The surface that this binder covers is a broad, uneven patch made from strands and loops, with a short helical stretch at one edge. Exposed tryptophans and tyrosines give it flat aromatic ground, arginines make part of it positively charged, and a single aspartate offers a negative charge near the rim. The target is a lipocalin-like domain-containing protein from Flavobacteriales, and the binder is a 65-residue minibinder with two main helices. Every structure and every effect described here is computed, resting on a prediction model's own judgement of the interface, and nothing has been confirmed by experiment.

Target sequence: MKKYLILGMAMMVFSCSKKQSATTTQPTAVEKETIFVEKPVENINPENEPSQSSTPQGTRLDSKNEDSGLKDLSGKHPLTLQWISWDKPGSINFKKTAENEYQVSGSQKRGSDYLKIEGKVTQISGKELAFEGTVETNIKSNGGKCLRTGPQTFLATQKRKYWRMQNMVECFGLTDYVDIYF

Starting binder sequence: PFLTPEEYLDRMGLLIKDIIKTIVELRREVKENGKPSPESIERLRRYMIQLAPFMKDYEKKLAAQ

In silico complex, binder last:
């Protein structure tokens, strides 16, 4: 049977862009536009959401190296961009080139949509990867190809088992969650 | 499965946050410019379209538990 509602389709958010005119006064529903923060938000653990701390990195090891230290990351790791799938990962291969340095190459794809990563990673700590290279996304419904070049920082939070790219909003104003999993 | 149902719900929360952030931007544009920009409308549309696939996948994960 079908009968599940694909509501998102029939219902567009649209503000009638007609001029206001007789807007006499009174913002009528001023008291409670519950779009907001008070209730639902704190249930969601906003990971290392871009708190907009686009901090340059590379040598900032001020978050002391925990005892787990730097590990050998050689081999394949799962890789996701949410616009493709969080649940069907691609992979990224880490090929060691020096202590704590790796040449990396990876991808995820679904149909014509893809994520491709190529470059060098230096492991700064158990929670931080410094990347230099290219991160290319091509998501047709989002506007197509977008290329990030140069340095990127991938950070892991305490309880998560993946590093997330911190430059999340560069392509078409949309947030991209690019995650490399332990 | 790659993600547990709980992990998948956390991801849906990120999508909701992105939707809310975009709505806040649309309201600012109406206040300042009299109407929302086409770009903000399109971003909201893209986030909203993503909700149905997420819900469908979440239901599958629950059924597999």
């Amino acid at each position: 049977m079908k009968k599940y509602l694909i509501l998102g389709m029939a219902m567009m958010v649209f503000s009638c862009s007609k001029k206001q005119s007789a807007t006499t006064t009174q913002p009528t529903a001023v008291e409670k536009e519950t779009i907001f923060v008070e209730k639902p938000v704190e249930n969601i653990n906003p990971e290392n959401e871009p708190s907009q701390s686009s901090t340059p990195q590379g040598t900032r090891l001020d978050s002391k190296n925990e005892d787990s230290g730097l590990k050998d990351l050689s081999g394949k790791h799962p890789l996701t961009l949410q616009w493709i799938s969080w649940d069907k990962p691609g992979s990224i291969n880490f090929k060691k080139t020096a202590e704590n340095e790796y040449q990396v190459s990876g991808s995820q794809k679904r149909g014509s949509d893809y994520l491709k990563i190529e470059g060098k990673v230096t492991q700064i700590s158990g929670k931080e990867l410094a990347f230099e290279g290219t991160v290319e996304t091509n998501i047709k419904s989002n506007g197509g190809k977008c290329l990030r070049t140069g340095p990127q920082t991938f950070l892991a939070t305490q309880k998560r088992k993946y590093w997330r790219m911190q430059n999340m909003v560069e392509c078409f104003g949309l947030t991209d969650y690019v995650d490399i999993y332990f | 499965p790659f993600l547990t149902p709980e992990e998948y719900l956390d991801r849906m929360g990120l999508l909701i946050k992105d939707i809310i952030k975009t709505i806040v931007e649309l309201r600012r544009e109406v206040k300042e410019n009299g109407k929302p920009s086409p770009e903000s409308i399109e971003r909201l549309r893209r986030y909203m379209i993503q909700l149905a696939p997420f819900m469908k996948d979440y239901e599958k994960k629950l059924a597999a538990q």

In the starting model, the binder's N-terminal loop lays Phe2 against the target's Pro78, Asp87, Pro89 and Tyr181, while Leu3 sits on Trp86 and its backbone hydrogen-bonds to Asp87. Helix 1 sets Leu14 against Trp86 and Tyr177, and its Asp18 hydrogen-bonds to Thr175 and Tyr177. On helix 2, Arg46 reaches Ser141 and Asn142, Tyr47 rests on Trp83 and Leu174, and Lys61 forms a salt bridge with Asp87. This design is the first running best. Each step tries one swap on the running best of that moment.

## Step 1: L14F

On helix 1, this swap replaces Leu14 with phenylalanine. The predicted effect is positive, and L14F becomes the running best. The old leucine touches the target's Trp86 and Tyr177. The new ring keeps Tyr177 and trades Trp86 for Arg164, while the binder's Asp18 gains closer contact with Thr175. A likely reason is that a flat aromatic ring offers more surface than leucine to a tyrosine and to the long side chain of an arginine. The pose also shifts, so the ring may not account for the whole effect.

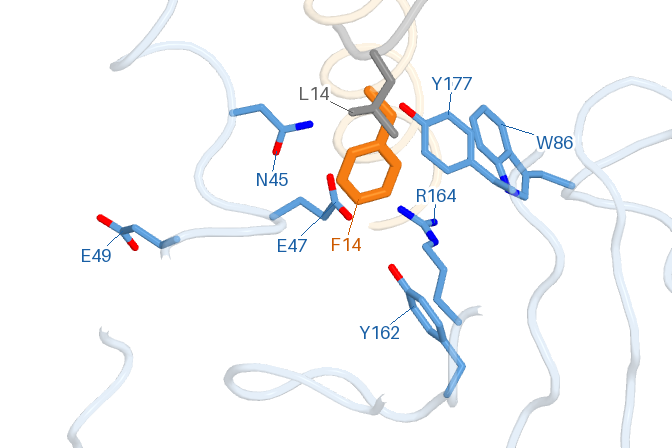
Close-up of L14F, with the old side chain in gray, the new one in orange and target residues, including Trp86, Arg164 and Tyr177, in blue. In every panel, a dashed line is a polar contact in that particular model; the text follows the consensus of the predictions, so the two can differ.

## Step 2: R11M

One turn earlier on helix 1, the swap exchanges Arg11 for methionine. The predicted effect is neutral, and the running best stays as it is. Both side chains lie against the target's Trp86 and Tyr162. The arginine starts out near the target's Arg164, a like charge, yet removing it brings no predicted gain. Methionine is also long and flexible, which may be why it substitutes so evenly.

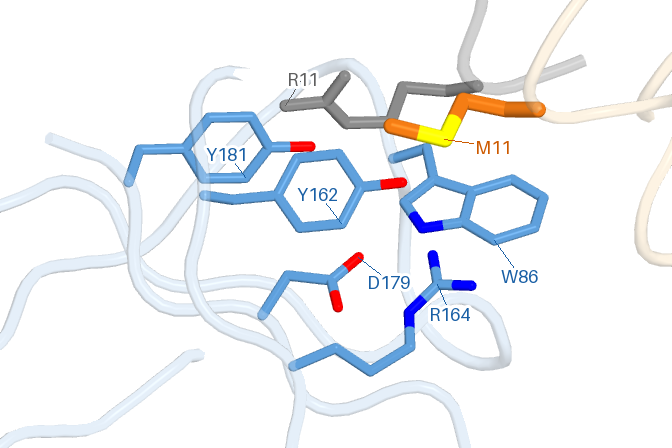
Close-up of R11M, with target residues Trp86, Tyr162 and Arg164 among those drawn.

## Step 3: V24M

This swap lengthens Val24, farther along helix 1, to methionine. It makes no clear difference to predicted binding, so the design from step 1 remains the running best. Neither side chain makes a steady contact with the target. The pose moves a little, but with nothing gripped before or after, a flat result is unsurprising.

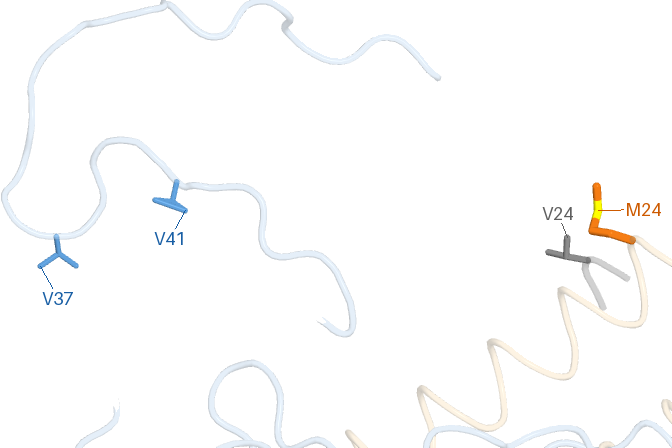
Close-up of V24M, with target residues Val37 and Val41 drawn.

## Step 4: D18A

Here Asp18 on helix 1 is cut back to alanine. The result is a poorer predicted binder, and the swap is not kept. In the running best, Asp18 hydrogen-bonds to the target's Thr175 and Tyr177 and lies close against both. Alanine keeps only a faint touch on Tyr177. The loss probably reflects the missing polar group, since alanine's methyl cannot hydrogen-bond to either partner.

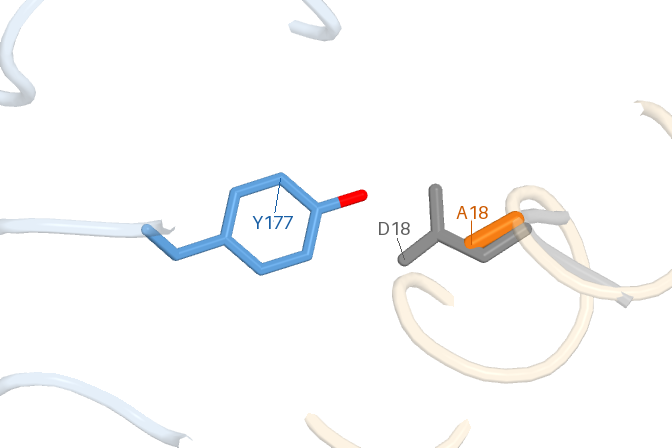
Close-up of D18A, with the old binder laid onto the new pose and target residue Tyr177 drawn.

## Step 5: I23K

The swap puts a charged lysine in place of Ile23 on helix 1. Predicted binding is essentially unchanged, and the running best carries on without it. Ile23 has no steady target contact, and the lysine merely grazes the target's Val30. Elsewhere, the binder's Lys61 settles against Asp87, but that brings no visible benefit. The position appears to lie outside the part of the interface that matters most.

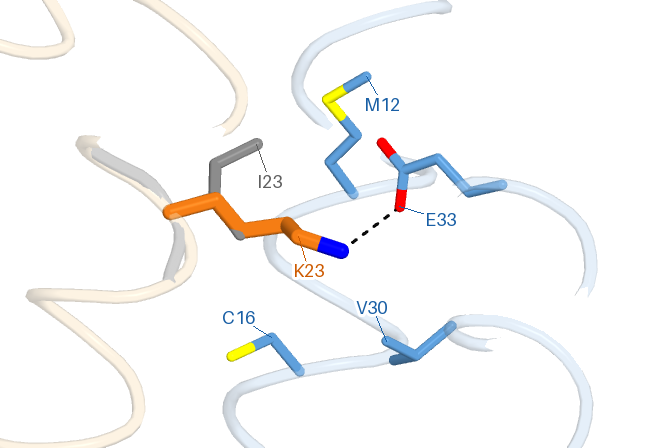
Close-up of I23K, with the old binder laid onto the new pose and target residues including Val30 and Glu33 drawn.

## Step 6: I16M

Ile16, also on helix 1, becomes methionine. The predicted effect is again neutral, and the running best is unchanged. Neither residue has a steady partner on the target. This swap exchanges one hydrophobic side chain for another away from the main contacts, so there is little for the interface to register.

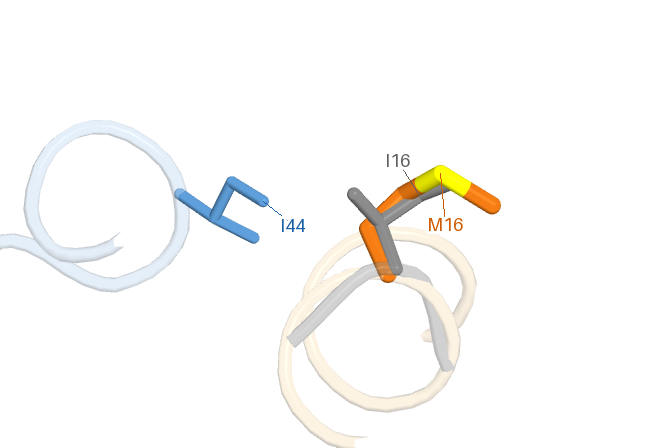
Close-up of I16M, with the old binder laid onto the new pose and target residue Ile44 drawn.

## Step 7: Y47F

On helix 2, this swap takes the hydroxyl group off Tyr47 and leaves the ring. It gives a poorer predicted binder, and tyrosine stays. Tyr47 rests on the target's Trp83 and Leu174 and hydrogen-bonds to Thr175, through both that residue's backbone and its side chain. Phenylalanine still covers Trp83 and Leu174 and also touches Thr175, but the hydrogen bonds are gone. Since the ring contacts survive, the missing hydroxyl is the likeliest cause.

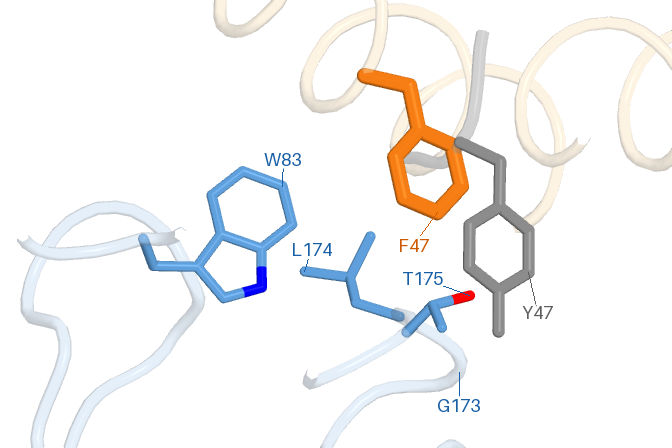
Close-up of Y47F, with target residues Trp83, Gly173, Leu174 and Thr175 drawn.

## Step 8: F14K

This swap returns to position 14, replacing the phenylalanine gained in step 1 with lysine. The predicted effect is strongly negative, and Phe14 is retained. The phenylalanine lies against the target's Arg164 and Tyr177. Lysine keeps Tyr177 but brings its positive charge close to both Arg160 and Arg164, and the binder's Asp18 loses its close contact with Thr175. Repulsion between like charges is the probable reason, together with the loss of the aromatic surface.

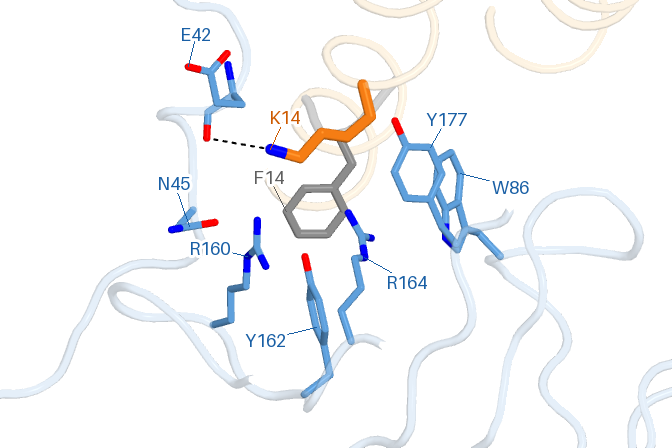
Close-up of F14K, with target residues including Arg160, Arg164 and Tyr177 drawn.

## Step 9: L3F

In the N-terminal loop, Leu3 is enlarged to phenylalanine. This is a much poorer predicted binder, and the swap is dropped. Leu3 sits on the target's Trp86 while its backbone hydrogen-bonds to Asp87. Phe3 still meets Trp86 and adds Tyr181, but the backbone bond disappears. Perhaps the bulkier ring cannot be seated without moving the loop, in which case added aromatic contact does not repay the cost.

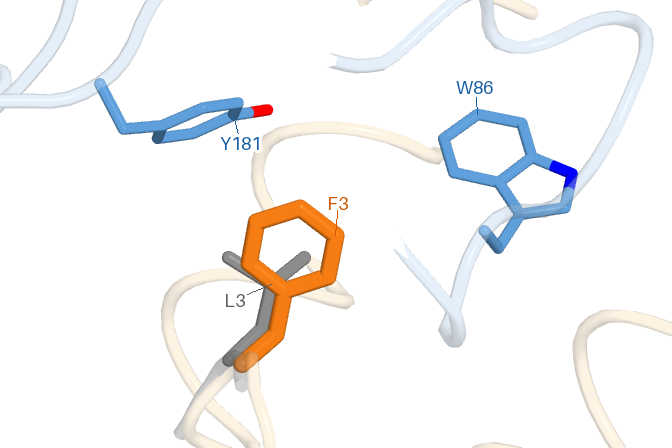
Close-up of L3F, with the old binder laid onto the new pose and target residues Trp86 and Tyr181 drawn.

## Step 10: Y47R

Tyr47 on helix 2 is tested again, this time as arginine. The predicted effect is strongly negative, worse than a plain loss, and tyrosine stays in the running best. Arg47 keeps contact with the target's Leu174 but loses Trp83 and the hydrogen bonds to Thr175. The damage spreads: the binder's Asp18 lets go of Tyr177, and Gln50 loses its hydrogen bond to the backbone of Gln82. A charged, flexible chain seems a weak replacement for a ring that also carries a hydroxyl.

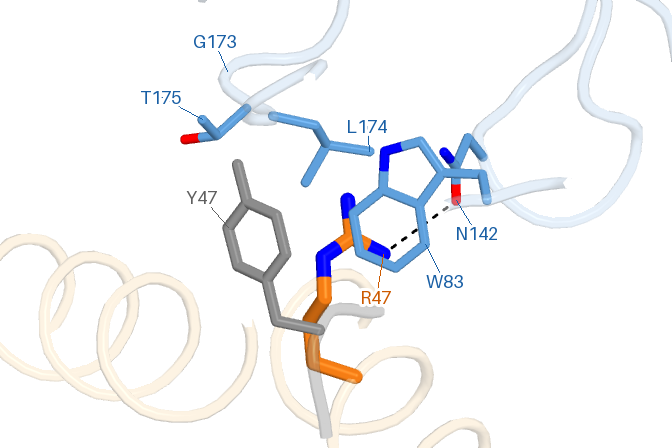
Close-up of Y47R, with target residues Trp83, Asn142, Gly173, Leu174 and Thr175 drawn.

## Step 11: R46W

Next door on helix 2, the swap turns Arg46 into tryptophan. The predicted effect is strongly negative, and the running best does not change. Arg46 lies against the target's Trp83, Ser141 and Leu174 and hydrogen-bonds to Ser141 and Asn142. With tryptophan, the model no longer settles on a trustworthy arrangement, so no new contacts can be read. The bulk of the rigid double ring is a plausible culprit, though the model cannot show where it clashes.

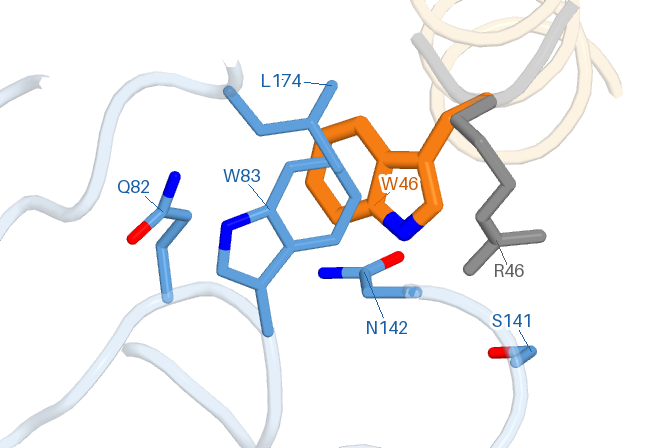
Close-up of R46W, with the variant laid onto the earlier design's pose and target residues including Trp83, Ser141 and Asn142 drawn.

## Step 12: Q50W

One turn farther along helix 2, Gln50 is also changed to tryptophan. It is a poorer predicted binder, and glutamine remains. Gln50 touches the target's Trp83 and hydrogen-bonds to the backbone of Gln82. Trp50 keeps Trp83 and gains contact and a hydrogen bond with Asn142, but it gives up the bond to Gln82, and the binder's Arg46 moves off Ser141. The contact list alone does not explain the loss, because gains and losses look nearly balanced. The extra bulk may force an unfavorable shift.

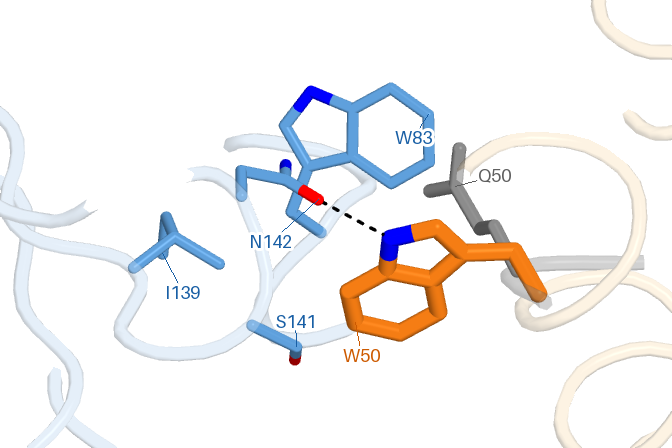
Close-up of Q50W, with the old binder laid onto the new pose and target residues Trp83, Ile139, Ser141 and Asn142 drawn.

## Step 13: R46A

Arg46 is now trimmed to alanine. The predicted effect is neutral, and arginine stays by default. Ala46 keeps contact with the target's Trp83 and Leu174 but abandons Ser141 and every hydrogen bond that Arg46 makes there. Those bonds evidently add little to the prediction, perhaps because they sit at a polar, water-exposed edge. Read with step 11, this suggests that the site tolerates a small residue better than a very large one.

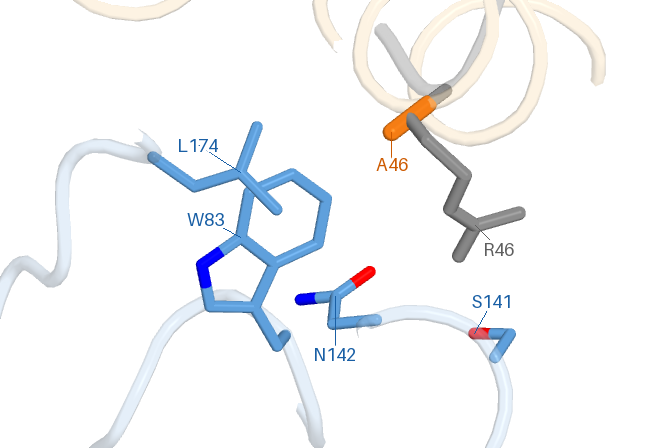
Close-up of R46A, with target residues Trp83, Ser141, Asn142 and Leu174 drawn.

## Step 14: I16W

Position 16 on helix 1 receives a tryptophan in place of isoleucine. Predicted binding barely moves, and the running best stands. Like Ile16, Trp16 finds no steady target contact. The shifted pose does let the binder's Asp10 form a salt bridge with the target's Arg160, but here that bond brings no overall gain.

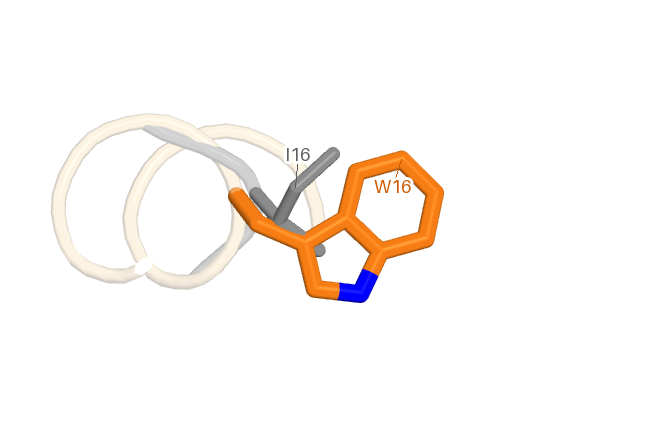
Close-up of I16W, with the old binder laid onto the new pose and no target residue close enough to be drawn.

## Step 15: I20L

Ile20 on helix 1 is swapped for leucine, a side chain of the same size but different branching. The predicted effect is neutral, and the swap is not carried forward. Ile20 has a contact with the target's Phe36 in the starting model but no steady one in the running best, and Leu20 has none either. So subtle a change at a loose position gives the interface little to respond to.

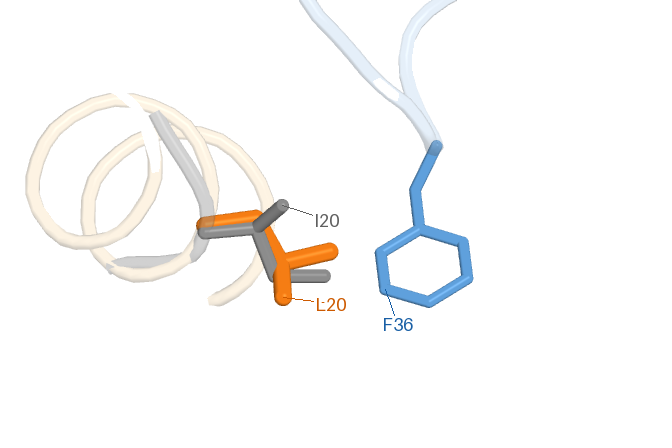
Close-up of I20L, with the old binder laid onto the new pose and target residue Phe36 drawn.

## Step 16: P53M

Within helix 2, Pro53 gives way to methionine. This is a better predicted binder, and P53M joins L14F in the running best. Neither Pro53 nor Met53 has a steady target contact, so any benefit must be indirect. After the pose shifts, the binder's Leu3 touches Asp87, Tyr8 hydrogen-bonds to Asp87, and Asp10 forms a salt bridge with Arg160, while Gln50 loses its bond to the backbone of Gln82. Proline fits poorly inside a helix and methionine fits well, so a better-formed helix may be what helps.

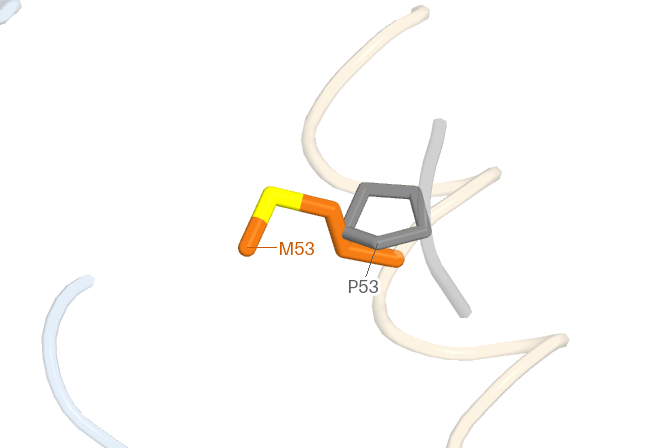
Close-up of P53M, with no target residue close enough to be drawn.

## Step 17: R43I

On helix 2, Arg43 is replaced by isoleucine. The predicted effect is neutral, and the running best is kept. Both side chains rest on the target's Gly173 and Leu174, and with isoleucine the binder's Arg46 adds a hydrogen bond to Ser141. The arginine's charge has no listed partner here, which may be why a hydrophobic side chain serves equally well.

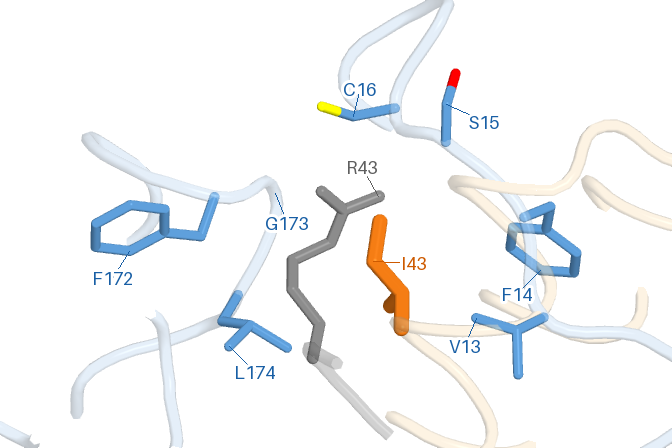
Close-up of R43I, with target residues including Phe172, Gly173 and Leu174 drawn.

## The resulting design

The overall best is the starting binder with two swaps, L14F and P53M. It is predicted to be a far better binder than the start, and its modelled interface is confident.

Final binder sequence: PFLTPEEYLDRMGFLIKDIIKTIVELRREVKENGKPSPESIERLRRYMIQLAMFMKDYEKKLAAQ

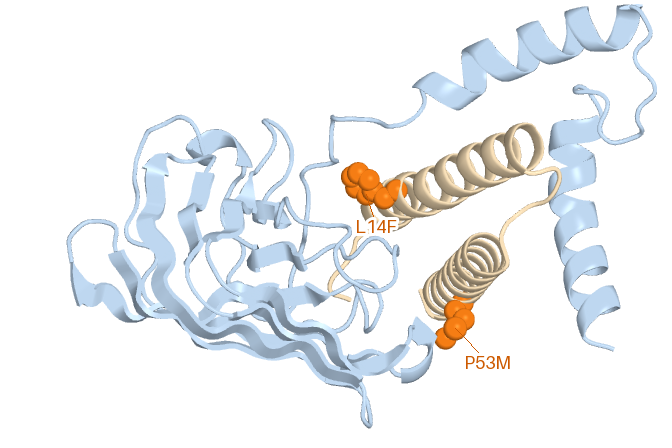
The whole final complex, with the target in pale blue, the binder in pale orange and the side chains that differ from the start as orange spheres.

## What this target wants from a binder

The predictions favor a binder that meets the aromatic and arginine-rich center with a flat ring. At position 14, phenylalanine beats leucine, and lysine does badly beside the target's Arg160 and Arg164, so added positive charge is best avoided there. Position 47 favors tyrosine, which needs both its ring, for Trp83 and Leu174, and its hydroxyl, for Thr175. Position 18 favors aspartate over alanine, consistent with a need for a hydrogen-bonding group facing Thr175 and Tyr177.

Size matters as much as chemistry. Leucine suits position 3, where phenylalanine loses the backbone bond to Asp87. Tryptophan is disfavored at positions 46 and 50, although alanine is tolerated at 46, so filling space along this side of helix 2 is a risk. Positions 11 and 43 accept either arginine or the one hydrophobic residue tried at each. Positions 16, 20, 23 and 24, which lack steady contacts in the running best, respond little to the swaps tested.

Finally, a residue need not touch the target to matter. Replacing the proline at position 53 is favored, perhaps through a better helix, though the shift in pose leaves the cause uncertain. New contacts are not a reliable guide either: Asp10's salt bridge with Arg160 appears in one neutral step and in one favorable one. The safest course the predictions suggest is to protect the contacts at positions 3, 14, 18 and 47, and to judge any added bulk by what it displaces.